A nanobody against a DUF721 domain-containing protein

The target was a DUF721 domain-containing protein from Bacteroidia, possibly a single domain of it, and the binder was a nanobody of 126 residues. Nothing here was measured: every structure and every effect on binding came from a structure prediction model.

Target sequence: MAGTNERKLGDLIKEFIRNHRLEDKITETRIMSSWEKVMGSSIALYTDHISIRKRTLIVKLRSSVLRNELHYAKKKIIRMINEELGTEAIDEVDFR

Starting nanobody: QVQLVESGGGLVQAGGSLRLSCAVSGRTDSVNIMGWFRQAPGKEREFVAGIAIESGSTYVADSAKGRFTISRDNAKNSVYLQMDSLKPEDTALYYCAASNSLLVLLIGRPGEYDYWGQGTQVTVSS

Computed backbone of the complex, before any changes:
């Protein structure tokens, strides 16, 4: 066990990166789930991408009509998403 | 938790006008889309007009364009359907409907509406 107690720096870096990617993946799944709960499950048909970056919810929508209409509901969406996530995760929304 | 009561229906001659009202009560802050639907005997319920609450944008079915106008009075929590140039084929039971959904693309689909009124009869005679 003496030789196996020693960890290489490269292995720690790989482990950190792997854990970081797993956490990102869980967060993205949770964001999409929250988005579907807030908007209704049919929103998945119109959502190309969703993520949080720097407290901004970034949503790529395949419908210009929906983007335009949701622009007017940004404040309501922020409240509903934060409530669903159980924390003040976002303070802005960017519809693309 | 949202209740809808329609009024303003009745008998009118072709070419006439009616104004339908829908009084909204309960948790009105949760309503994002409102619509008017109609159902004639032996036919499926069909979309007439709808309004997105946050934007104020209105949507009207092709059969009603130029004749029907949907509007909303936020202060009275009411939605209206002004029906002009009425035709016998407009004869139907008219329903007010409300949805918690923000999916405006689905405003014409009855299945997207969570709350429905009892309906008000509109009869257009020749």

Residues are numbered sequentially along each chain, not by an antibody scheme. The starting design met a largely helical face of the target with all three binding loops. In CDR1, Asn32 and the backbone of Asp29 hydrogen-bonded to target Lys76. In CDR2, Ser55, Ser57 and Tyr59 hydrogen-bonded to target Glu69, while Glu54 formed a salt bridge with target Lys76. In CDR3, Leu102, Leu103, Val104 and Leu105 covered a mostly nonpolar surface that included target Met39, Ile43, Tyr46, Val65 and Leu70.

Each mutant of the nanobody was compared with its parent, the best design up to that point.

1. With tyrosine in place of Ala52, predicted binding was much weaker. Alanine had only grazed target Glu69, and the mutant could not be placed reliably on the target. An aromatic ring probably needed more room than was available beside the CDR2 hydrogen bonds.

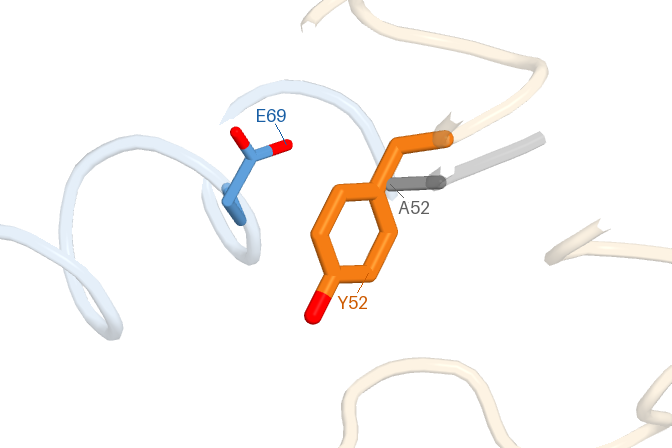
Tyrosine in place of nanobody Ala52 near target Glu69, with the old side chain gray, the new one orange and target residues blue. Dashes in these pictures mark polar contacts in a single prediction; the text counts only contacts that most of the models share.

2. Tyrosine in place of Val104, with methionine in place of Leu105, was predicted to impair binding severely. Valine had rested against target Glu69, and leucine against target Tyr46 and Val65. No dependable complex emerged; either the bulkier ring or the more flexible methionine could have spoiled the fit.

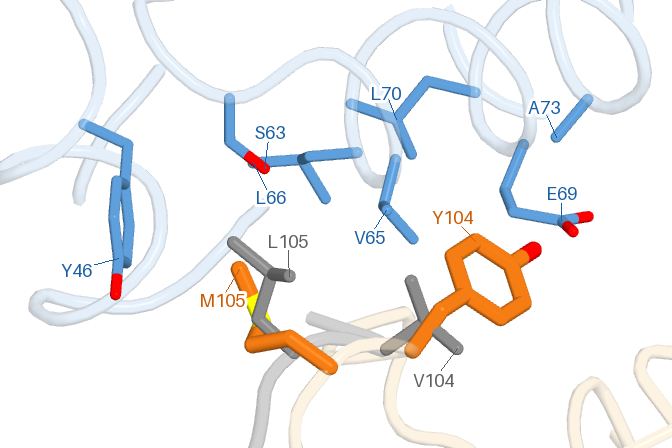
Tyrosine in place of Val104 and methionine in place of Leu105, with target Tyr46, Val65, Leu66 and Glu69.

3. Tryptophan in place of Leu105, on its own, made predicted binding much weaker. The mutant's position on the target was uncertain. Both side chains are hydrophobic, so the space by target Tyr46 and Val65 seemed to select for size and shape as well.

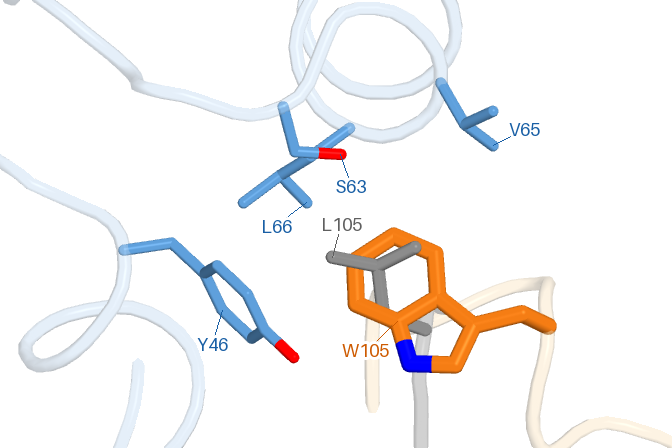
Tryptophan in place of Leu105, with target Tyr46, Val65 and Leu66.

4. Alanine in place of Glu54 was predicted to impair binding. Glutamate had lain along target Tyr72 and Ala73 and paired its charge with target Lys76. A methyl group offers neither that reach nor that charge, which may explain why no trustworthy arrangement was found.

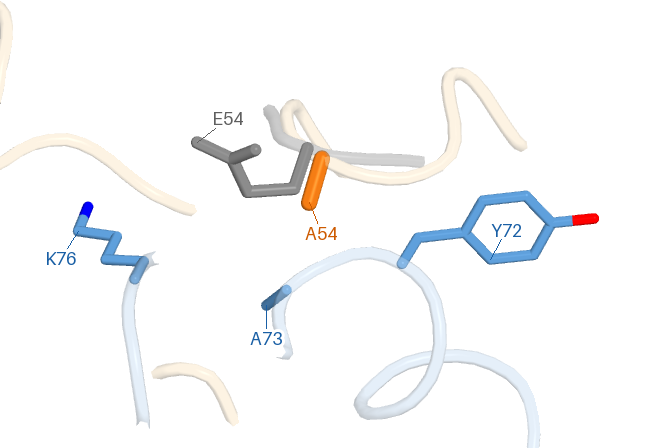
Alanine in place of Glu54, with target Tyr72, Ala73 and Lys76.

5. Leucine in place of Ser55 and alanine in place of Ser57 gave much weaker predicted binding. Both serines had hydrogen-bonded to target Glu69, and Ser55 had also touched target Tyr72. The complex became uncertain, plausibly because nonpolar side chains deprived the carboxylate of donors.

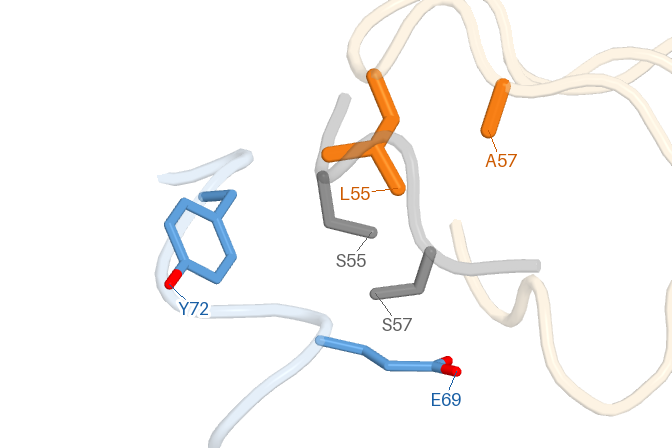
Leucine in place of Ser55 and alanine in place of Ser57, with target Glu69 and Tyr72.

6. A mutant with tyrosine in place of Ser55 and glutamine in place of Leu103 was predicted to bind far more weakly. Tyrosine would carry the hydroxyl well beyond serine's position at target Glu69, and glutamine would alter the contact with target Met39, Ser42, Ile43 and Leu66. Without a reliable structure, neither change could be singled out.

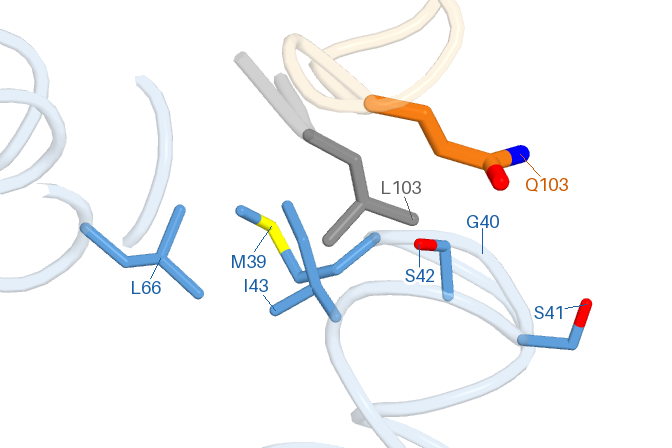
Glutamine in place of Leu103, with target Met39, Ser42, Ile43 and Leu66.

7. With phenylalanine in place of Leu102, predicted binding was stronger. The ring kept leucine's contacts with target Met39, Leu70, Ala73 and Ile77 and also reached target Met80, while nanobody Leu103 gained contact with target Tyr46. The larger side chain apparently filled this hydrophobic pocket more completely. This mutant became the parent.

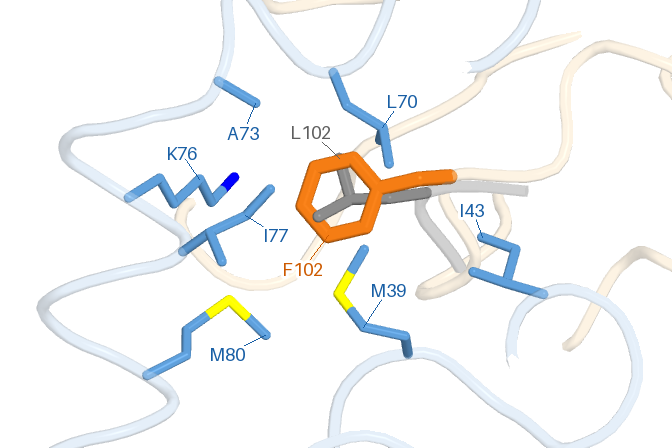
Phenylalanine in place of Leu102, with target Met39, Leu70, Ala73, Ile77 and Met80.

8. Threonine in place of Ser57 left predicted binding essentially unchanged. Serine's hydrogen bond to target Glu69 gave way to a glancing contact, suggesting that this bond was dispensable while neighboring donors remained. The change was not kept.

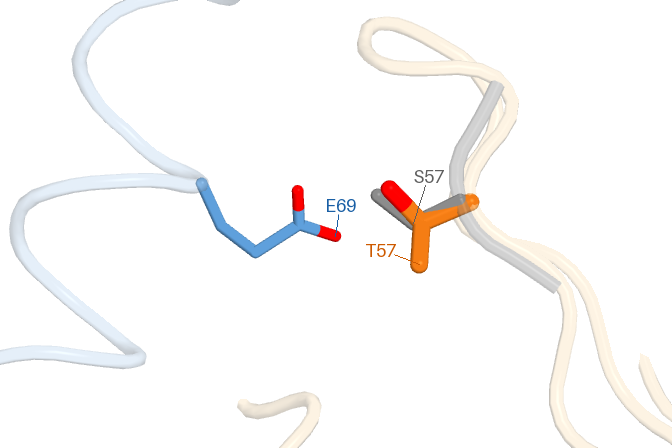
Threonine in place of Ser57, with target Glu69.

9. Leucine in place of Ala52, together with threonine in place of Ser55, was predicted to impair binding greatly. No convincing complex was obtained. Threonine retains a hydroxyl, but both changes added bulk near target Glu69, and crowding there would be consistent with mutant 1.

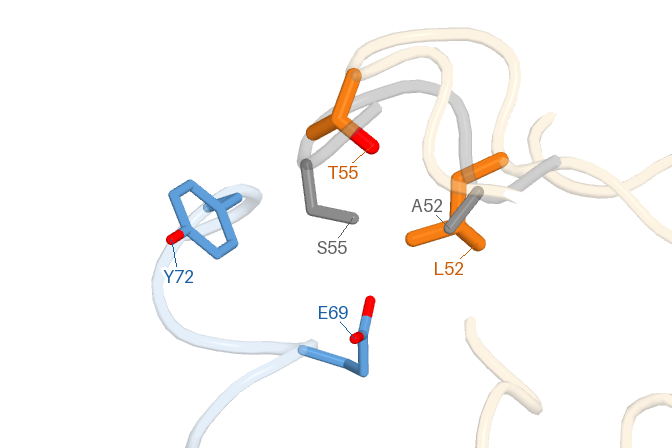
Leucine in place of Ala52 and threonine in place of Ser55, with target Glu69 and Tyr72.

10. With glutamate in place of Asp29, leucine in place of Asn32 and arginine in place of Ser55, predicted binding was much weaker. The original residues had hydrogen-bonded to target Lys76 and Glu69. Leucine lacks asparagine's amide, and arginine, although opposite in charge to Glu69, may have been too long. The model could not settle the complex, leaving the cause unresolved.

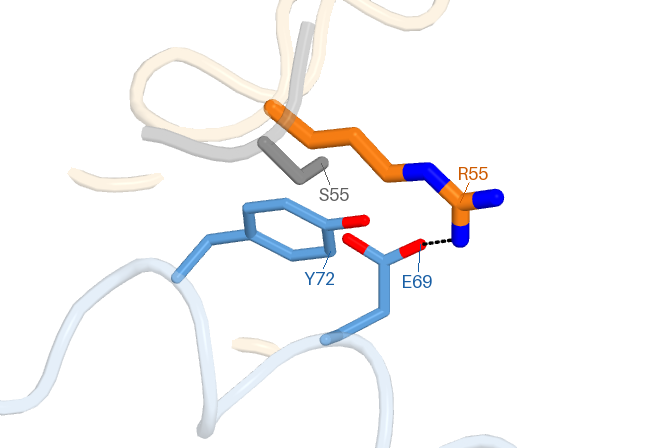
Arginine in place of Ser55, with target Glu69 and Tyr72.

11. Tryptophan in place of Ile53 and asparagine in place of Leu103 were together predicted to improve binding. Leucine had touched target Ile43 and Tyr46; asparagine kept the former and hydrogen-bonded to target Ser42, suggesting that a short polar group suited this edge of the site. Nanobody Phe102 gained contact with target Lys76, and Leu105 with target Leu66, while Glu54 lost some close contact with Lys76. Position 53 had no lasting target contact before or after, so its share was unknown. Both changes were carried forward.

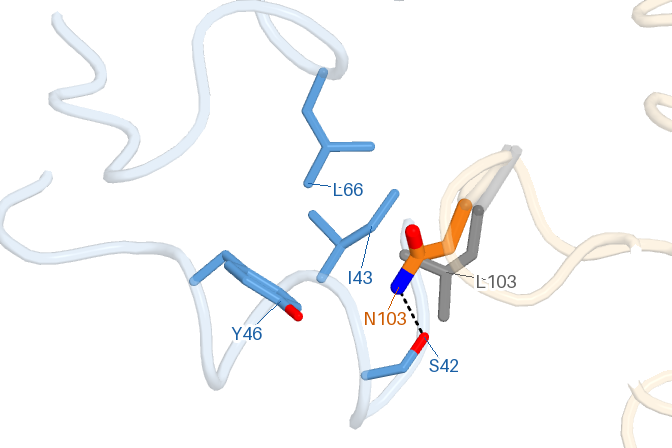
Asparagine in place of Leu103, with target Ser42, Ile43 and Tyr46.

12. Threonine in place of Ser57, phenylalanine in place of Tyr59 and lysine in place of Gly108 made predicted binding stronger. Here threonine both hydrogen-bonded to target Glu69 and nestled against it. Phenylalanine gave up tyrosine's bond to that residue, and position 108 stayed clear of the target. Since threonine alone had been neutral in an earlier parent, the contacts did not fully explain the gain. All three changes entered the parent.

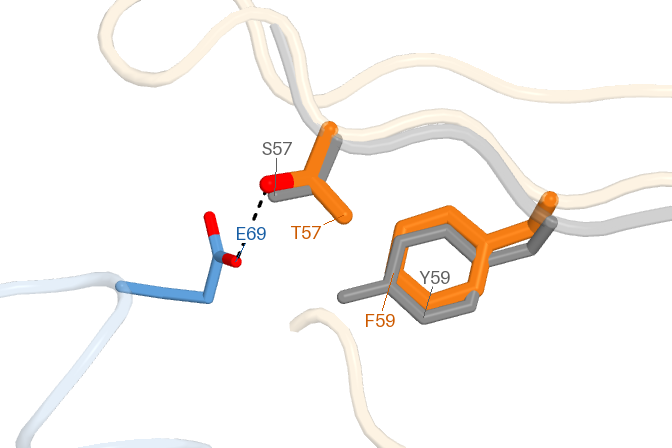
Threonine in place of Ser57 and phenylalanine in place of Tyr59, with target Glu69.

13. Threonine in place of Ser101 made no appreciable difference to predicted binding. Each side chain merely brushed target Ser42, so the added methyl group seemed to have little to engage. The parent was retained.

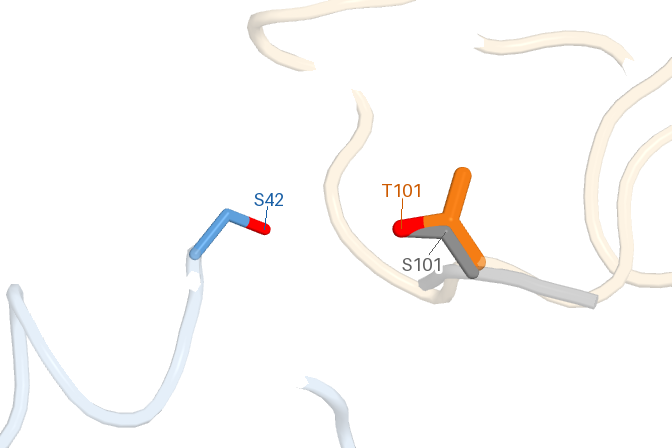
Threonine in place of Ser101, with target Ser42.

14. Threonine in place of Ser30, histidine in place of Val104 and asparagine in place of Leu105 were predicted to impair binding sharply. Histidine kept contact with target Glu69 and added target Val65, but asparagine lost leucine's hold on target Tyr46 and Val65 and only skimmed target Leu66. Position 30 lost a faint contact with target Lys76, and nanobody Thr57 fitted less closely against Glu69. Lost hydrophobic contact at position 105 was a likely cause, though not an isolated one.

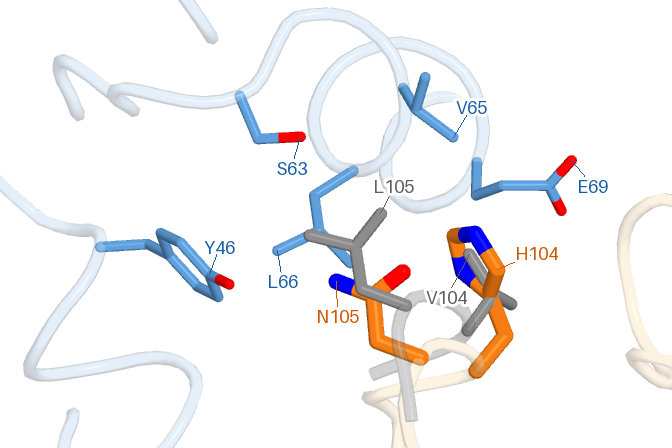
Histidine in place of Val104 and asparagine in place of Leu105, with target Tyr46, Val65, Leu66 and Glu69.

15. With leucine in place of Ser55, histidine in place of Ser101 and tyrosine in place of Phe102, predicted binding was far weaker. The changes removed a donor to target Glu69, added bulk near target Ser42 and put a hydroxyl on the ring that had filled the hydrophobic pocket. Any of these might account for the poorly defined complex.

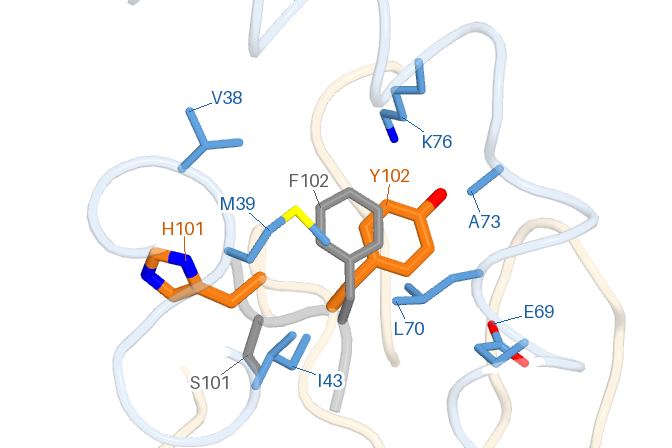
Histidine in place of Ser101 and tyrosine in place of Phe102, with target Met39, Ile43, Leu70 and Ala73.

16. Tyrosine in place of Ser55, leucine in place of Phe102 and isoleucine in place of Leu106 produced much weaker predicted binding. Leucine at 102 undid an earlier gain but had supported the starting complex, and Leu106 had only a marginal contact with target Ser42. Suspicion for the unreliable placement therefore fell mainly on the ring introduced beside target Glu69 and Tyr72.

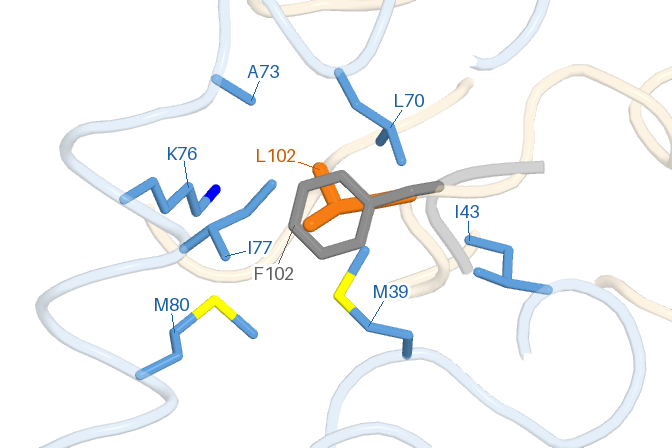
Leucine in place of Phe102, with target Met39, Leu70, Ala73, Ile77 and Met80.

17. Arginine in place of Ser55, with proline in place of Ser101, was predicted to impair binding heavily. No credible complex was found. Arginine may have overshot serine's site at target Glu69, or proline, replacing a residue that hardly met the target, may have distorted the backbone leading into Phe102.

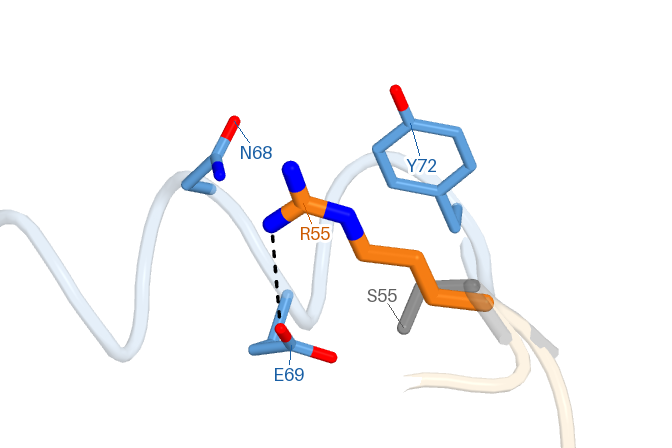
Arginine in place of Ser55, with target Asn68, Glu69 and Tyr72.

The best design overall was mutant 12, carrying Trp53, Thr57, Phe59, Phe102, Asn103 and Lys108. Its predicted binding was much stronger than that of the starting nanobody, and its interface was modelled with confidence.

Final nanobody: QVQLVESGGGLVQAGGSLRLSCAVSGRTDSVNIMGWFRQAPGKEREFVAGIAWESGTTFVADSAKGRFTISRDNAKNSVYLQMDSLKPEDTALYYCAASNSFNVLLIKRPGEYDYWGQGTQVTVSS

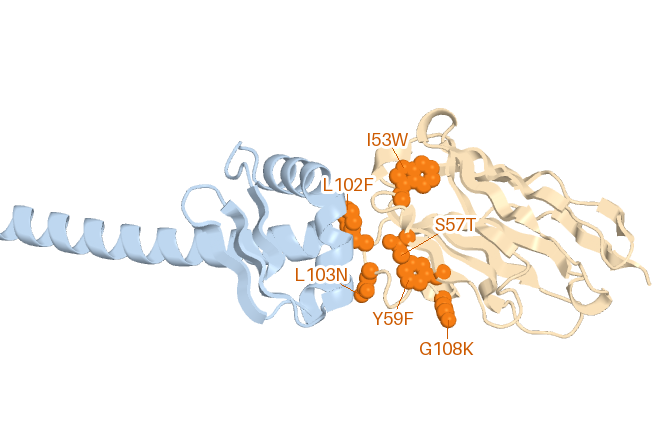
The final complex, with the target pale blue, the nanobody pale orange and the side chains that differ from the start as orange spheres.

The predictions favored a hydrophobic CDR3 core with polar contacts around it. Phenylalanine at nanobody position 102 suited the pocket of target Met39, Leu70, Ala73, Ile77 and Met80, and was the only gain traced to a single change. Leucine suited position 105, against target Tyr46, Val65 and Leu66, with valine beside it at 104. Position 103 accommodated asparagine, bonded to target Ser42.

Around target Glu69, the predictions favored small side chains: alanine at nanobody position 52, serine at 55 and serine or threonine at 57, whereas the hydroxyl of Tyr59 could be spared. Target Lys76 was best served by glutamate at 54, supported by Asn32 and the CDR1 backbone at positions 29 and 31.

The changes to avoid, on these predictions, were bulk at 52, tryptophan at 105 and removal of the glutamate side chain at 54. Every mutant that replaced Ser55 also had much weaker predicted binding, although each carried other changes, so the case for keeping that serine was consistent but indirect.